Mutating a nanobody against a DUF2591 domain-containing protein

The nanobody covers a largely helical surface of its target, a DUF2591 domain-containing protein from Gammaproteobacteria, where nonpolar side chains lie beside an acidic stretch. All structures and binding effects described here are computed, not measured.

Target sequence: MNVATLEGKELDYWMYKHACEVLENNGTKEEFESGYADGRFHFCEDKALLPDLLETYTINLQRLAGEWLASTSGHSYYADSPLVAANRLVIALRFGSNVEE

Starting nanobody: QVQLQESGGGLVQAGGSLRLSCAASERTLDLNAMGWFRQAPGREREFLAQILWSSGRTYYAESVKDRTTISRDNAKNTVYLEMNNLNADDTGIYFCAARLVGLSRRPEGYAYWGQGTQVTVSS

Here is the predicted structure of the unmutated complex.
Amino acid sequence: MNVATLEGKELDYWMYKHACEVLENNGTKEEFESGYADGRFHFCEDKALLPDLLETYTINLQRLAGEWLASTSGHSYYADSPLVAANRLVIALRFGSNVEE
Amino acid sequence: QVQLQESGGGLVQAGGSLRLSCAASERTLDLNAMGWFRQAPGREREFLAQILWSSGRTYYAESVKDRTTISRDNAKNTVYLEMNNLNADDTGIYFCAARLVGLSRRPEGYAYWGQGTQVTVSS
């Protein structure tokens, strides 16, 4: 799946996988689905998370052509939301431009 | 894996101050946020303050912001909490914790926790 197309629950799933990699745990899709149903892991909807993401990964945001561009170190991703653009970029920094389970 | 060790707790008189330290075994890019929490007996852990390693940018709980300072020393991998004008309601176990950026700022978004240090405020 192209990271540039991730949105909603699929985007949240790959942010969960990013977290699993950092924490060196074997988080499963079942654990994600259970937590998501309980209201956890809704990362791309929580706008309060954006400032810390931008600073942590040195992300620049630009408003371009009716969209948001998130960029760092020669990598960039667009979305109609700055939080979605930033989440796509963070996923790509860890997993590359394509992800599949 | 990050290991966190709090120190500086103990008995403090009402009206006094506390200064706590939290030594982190390492720093990683993804764990850029450090927080302080406290827990009184029978209560949930309460967020007090957060600081980012990268810039020192801070965020404080409204209830304590007028008397609380969080700071960090990157060379020592250490964060500090200073709180003034203590009263009995400040008694509890104080924890430092490391947050995976991108996750919630509530306790469930903090991946690694210290064992805590007891602070007891007497009159």

Residues are numbered sequentially along each chain, without an antibody numbering scheme. All mutations are in the binder. Each variant is made from and compared with the reference, the best design so far, which is initially the starting nanobody.

1. Q: What does G102F do in CDR3? A: The variant is predicted to bind far better and becomes the reference. Glycine only grazes the target, whereas phenylalanine packs against target M15, H18, A19 and F43. Binder D30 also gains a hydrogen bond to target H18, while losing a salt bridge to target R94. The ring probably fills a mostly nonpolar space that glycine leaves empty.

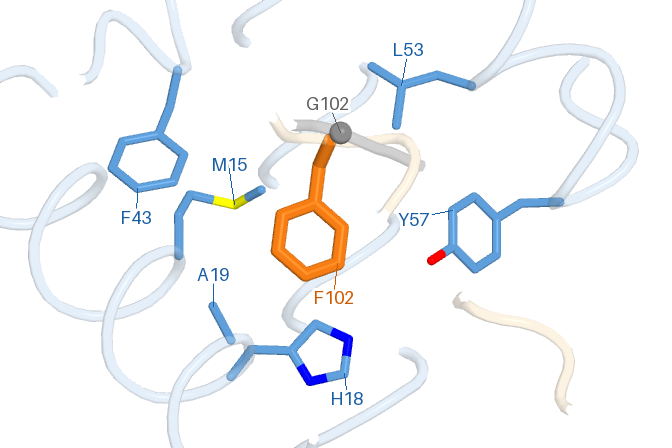
G102F near target M15, H18, A19 and F43, with the old side chain gray, the new one orange and target residues blue. Here and below, any dashes link polar atoms that lie close in one sampled model; the text counts only contacts that most of the models share.

2. Q: How do D30L in CDR1 and R99K in CDR3 fare together? A: They score far below the reference and are dropped. Leucine keeps contact with target V22 and Y57 but cannot make aspartate's hydrogen bonds to H18 and Y57. Lysine retains arginine's charge yet loses its salt bridge to target D52. Either loss could matter.

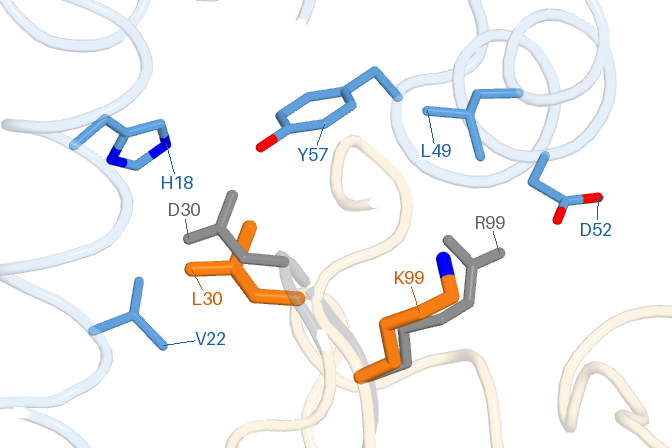
D30L and R99K with target H18, V22, L49, D52 and Y57.

3. Q: What about D30R alone? A: Predicted binding is worse, so the reference stays. Arginine gives up both hydrogen bonds and the packing on target V22, and only brushes target T56. Binder L29 and N32 lose contacts too, suggesting that the long, positive side chain unsettles CDR1.

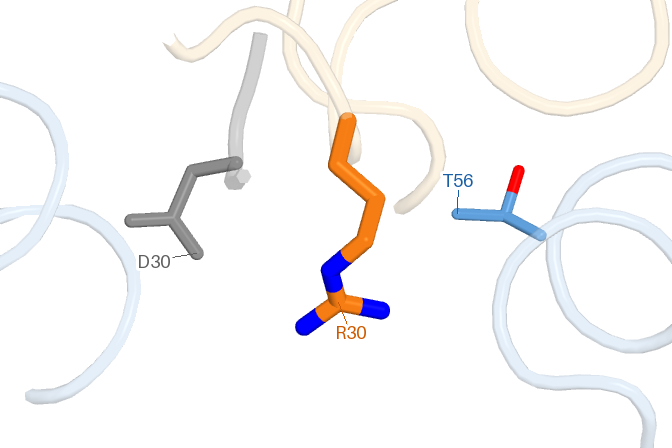
D30R near target T56, with the old binder laid onto the new pose.

4. Q: And D30M? A: This variant also scores below the reference and is set aside. Methionine lies against target H18 and V22, but the hydrogen bonds are gone. All three replacements lose those bonds, so aspartate's short, polar side chain seems to supply something that packing does not.

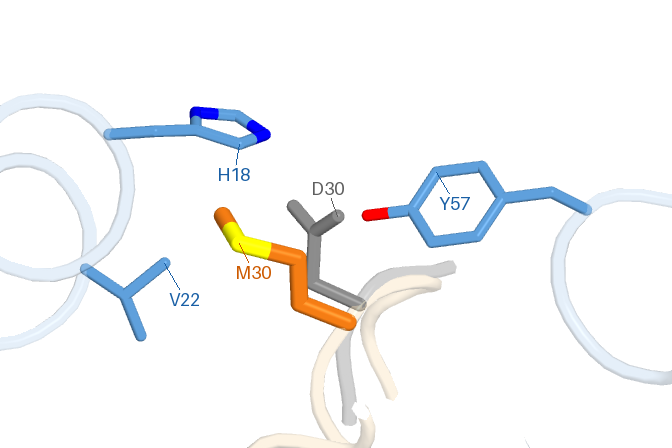
D30M with target H18, V22 and Y57.

5. Q: What follows from S55D in CDR2? A: The variant is predicted to bind far worse and is discarded. Serine hydrogen-bonds to target E55 through both side chain and backbone. Aspartate instead puts a negative charge beside that glutamate, and repulsion is the likely cost.

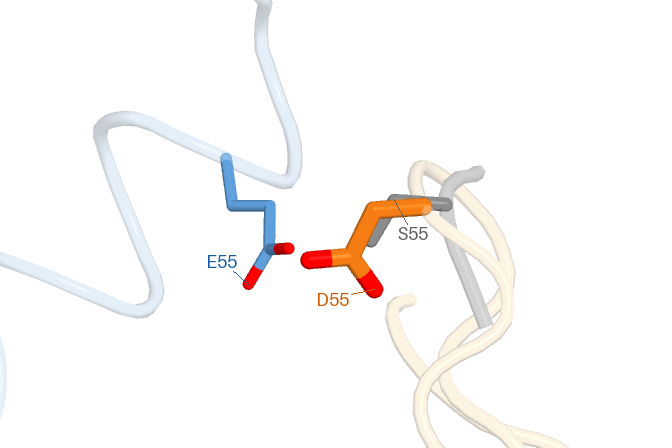
S55D beside target E55.

6. Q: How does A111V in CDR3 compare? A: It scores above the reference and takes its place. Like alanine, valine packs on target L23 and makes backbone hydrogen bonds to target N26 and T28. The unchanged contacts do not explain the gain, though the larger nonpolar side chain may fit more snugly against L23.

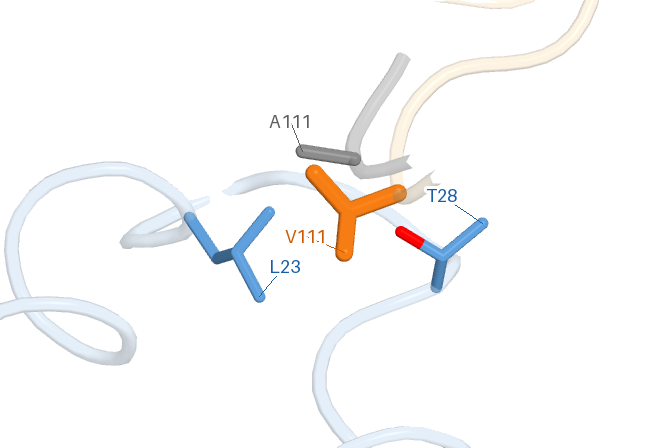
A111V with target L23 and T28.

7. Q: What happens with F102G, a return to the starting residue? A: Predicted binding is far worse, and phenylalanine stays. The ring's packing on target M15, H18, A19 and F43 gives way to glancing contact, and binder D30 loses its bond to target H18. This mirrors the first variant and supports the idea of a space that needs filling.

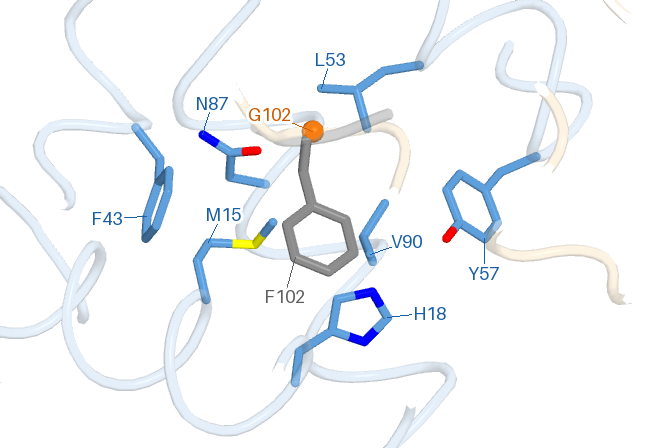
F102G with target M15, H18, F43, L53 and Y57.

8. Q: What does F102L do at the same position? A: It scores far below the reference and is not kept. Leucine still reaches target M15, H18 and F43 but misses A19, and binder L31 and Y112 lose contacts with target V22. Nonpolar character alone appears insufficient; the ring's size and flat shape probably matter.

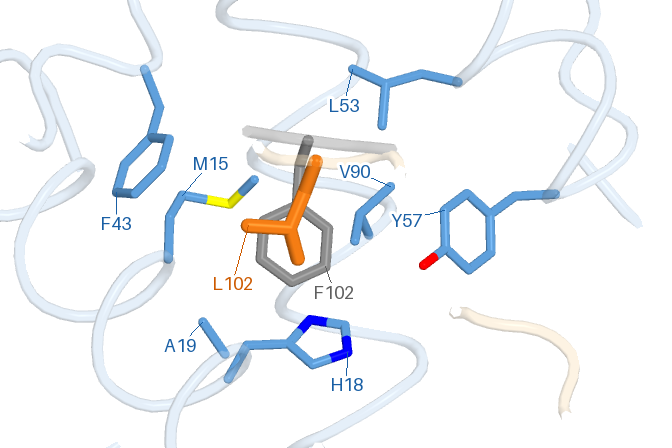
F102L with target M15, H18, A19 and F43.

9. Q: What is the effect of R57N in CDR2? A: The variant scores about level with the reference, which is retained. Arginine forms salt bridges to target D52 and E55 and a hydrogen bond to the backbone of target P51, while asparagine hardly reaches E55. Binder S55 also loses its hydrogen bonds. These contacts may add little net benefit, perhaps because water competes for them.

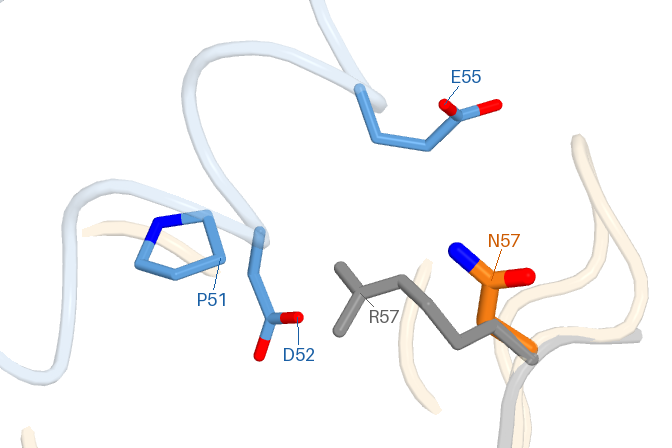
R57N with target P51, D52 and E55.

10. Q: How do L29F and N32R fare together in CDR1? A: The pair is predicted to bind far worse and is dropped. Leucine's packing on target T56 and Y57 disappears, with phenylalanine only skimming target V22. Arginine makes no lasting contact where asparagine hydrogen-bonds to T56, and binder D30 loses its contacts as well. The added bulk may displace the loop, but neither mutation can be singled out.

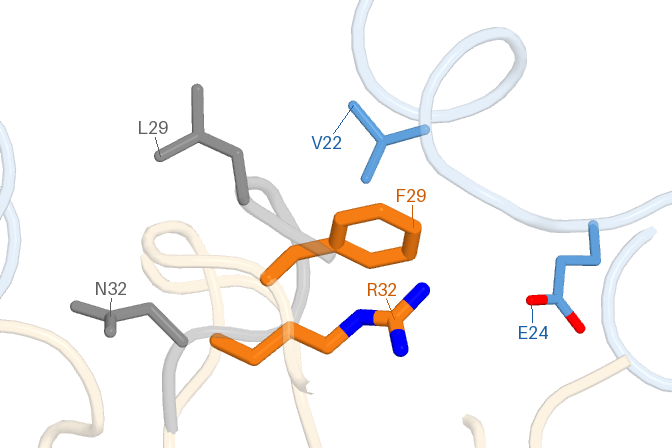
L29F and N32R near target V22 and E24, with the old binder laid onto the new pose.

11. Q: What comes of Y59R in CDR2 with L103V in CDR3? A: The variant scores above the reference, and both mutations are carried forward. Arginine loses tyrosine's hydrogen bond to target D52 and finds no steady partner. Valine, like leucine, packs on target F32, F41 and F43. Binder V101 gains packing on target L53, and binder R105 on target A48. The smaller side chain may let CDR3 settle closer, although the benefit cannot be assigned to either mutation.

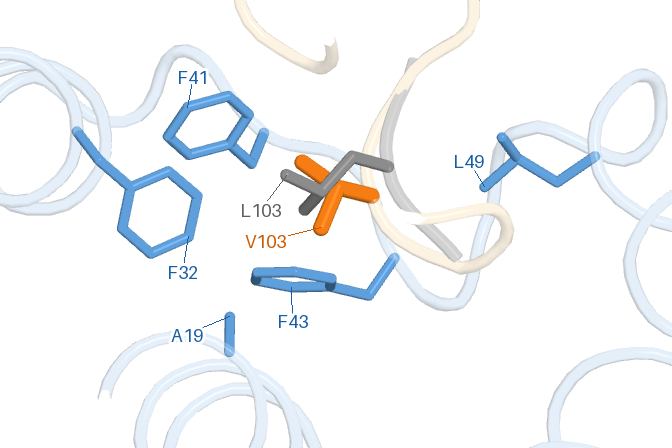
L103V with target A19, F32, F41, F43 and L49.

12. Q: What does L29F do by itself? A: It is predicted to bind worse, so leucine remains. Phenylalanine touches the same target residues, T56 and Y57, but binder V101 loses its packing on that tyrosine. The ring may crowd a spot that the two loops share.

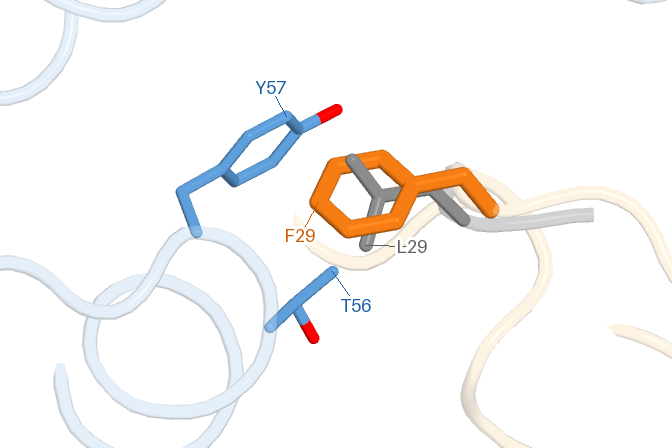
L29F with target T56 and Y57.

13. Q: How does R57I in CDR2 combine with Y112W in CDR3? A: The result scores far below the reference and is discarded. Isoleucine rests on target E55 in place of arginine's salt bridges. Tryptophan packs on target L23 but loses tyrosine's hydrogen bond to the backbone of target V22. The binder shifts, and its L29 and D30 lose contacts. Since R57N is tolerated, lost salt bridges alone seem an unlikely cause, but either new side chain could be responsible.

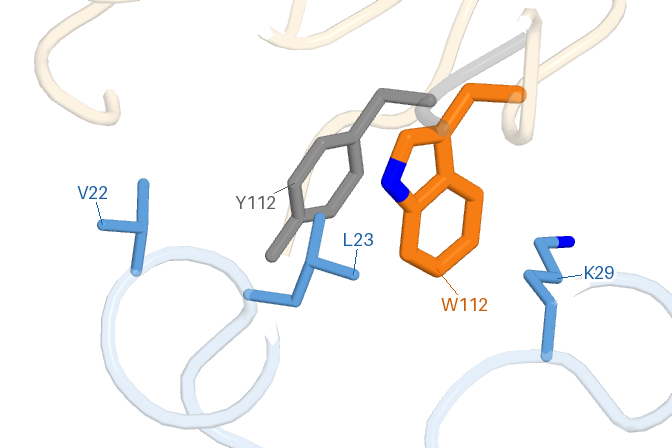
Y112W with target V22, L23 and K29.

14. Q: What happens with V103P in CDR3? A: Predicted binding is far worse, and valine is kept. Valine sits against target F32, F41 and F43, but the proline variant has no reliable modelled placement, so its contacts are unknown. Proline restricts the backbone and lacks an amide hydrogen, which may distort the loop.

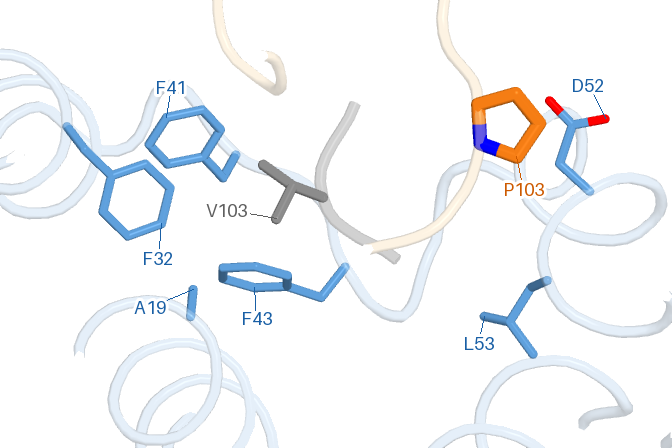
V103P near target F32, F41 and F43, with the variant laid onto the earlier design's pose.

15. Q: What about L100K, also in CDR3? A: It scores far below the reference and is dropped. Leucine packs on target A19 and V22; with lysine, the binder's position on the target is uncertain. A charged side chain is plausibly costly to bury against these nonpolar residues.

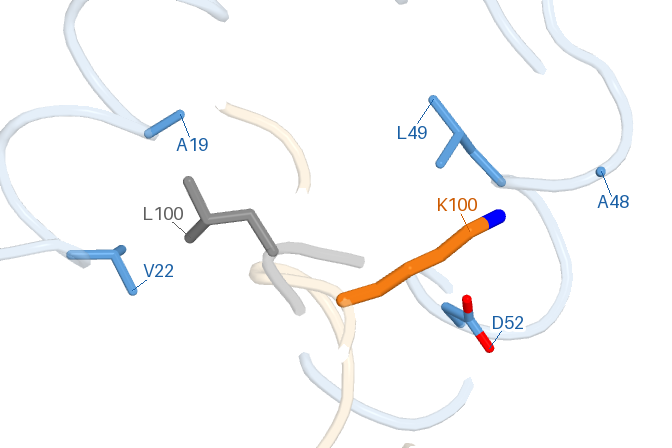
L100K with target A19, V22, A48, L49 and D52.

16. Q: How do N32P in CDR1 and V111A in CDR3 fare? A: Together they are predicted to bind far worse, leaving the reference unchanged. Proline touches target T56 but loses asparagine's hydrogen bond, and binder L29 and D30 lose contacts. Alanine still meets target L23, without the backbone bond to target T28. Undoing the earlier valine gain probably contributes, and proline may also disturb CDR1.

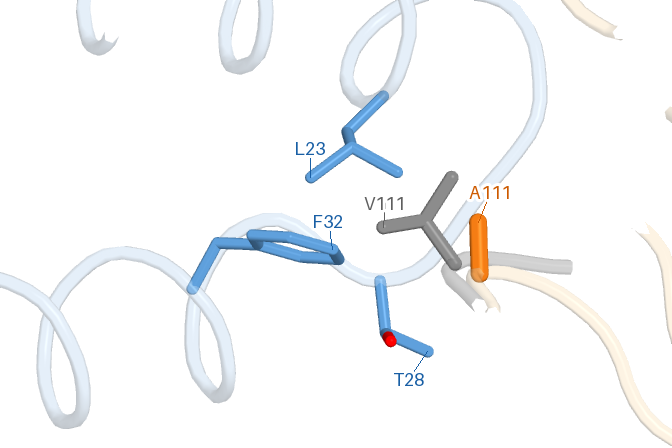
V111A with target L23, T28 and F32.

17. Q: What follows from L52R in CDR2 with S104A in CDR3? A: The variant scores far below the reference and is not kept. In the reference, leucine lies against target D52 and E55, while serine just grazes target F41 and L49. No dependable arrangement emerges for the variant, so contacts cannot explain the result. Arginine's charge suits the acidic neighbors, but its length may not fit, and losing serine could matter too.

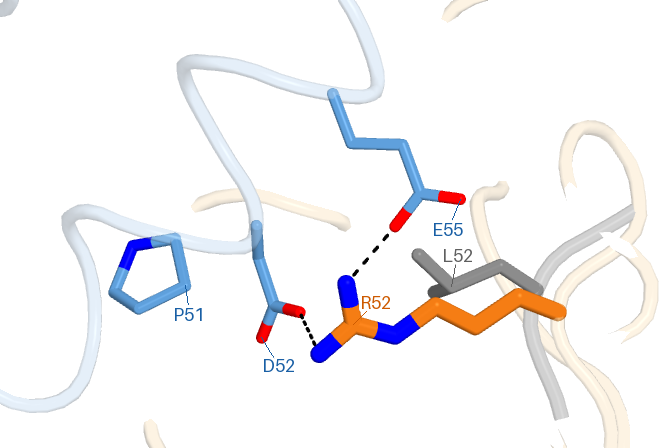
L52R with target P51, D52 and E55.

The best design overall is variant 11, which carries Y59R, G102F, L103V and A111V. It has a confidently modelled interface and is predicted to bind far better than the starting nanobody.

Final nanobody: QVQLQESGGGLVQAGGSLRLSCAASERTLDLNAMGWFRQAPGREREFLAQILWSSGRTRYAESVKDRTTISRDNAKNTVYLEMNNLNADDTGIYFCAARLVFVSRRPEGYVYWGQGTQVTVSS

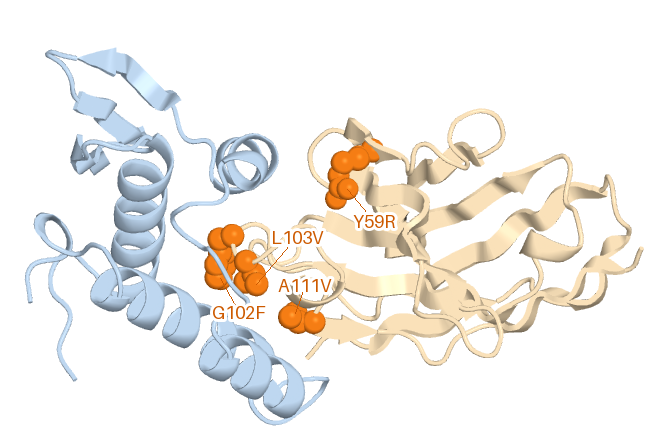
The final complex, with the target pale blue, the binder pale orange and side chains that differ from the start as orange spheres.

What does this target want from a binder? The predictions favor a nonpolar CDR3 core, above all an aromatic ring at binder position 102 against target M15, H18 and A19. Around it, they favor L100 on target A19 and V22, a branched side chain at 103 on target F32, F41 and F43, and V111 on target L23.

In CDR1, they favor leucine at 29 and an aspartate at 30 that hydrogen-bonds to target H18 and Y57. Binder N32, R99, L52 and Y112 seem worth keeping, though each is changed only alongside another mutation. Beside target E55, neutral serine is preferred at binder position 55, while position 57 tolerates asparagine in place of arginine.

The predictions argue against glycine or leucine at binder position 102, lysine at 100, proline at 103, phenylalanine at 29, replacements that remove the hydrogen bonds at 30, and a negative charge at 55.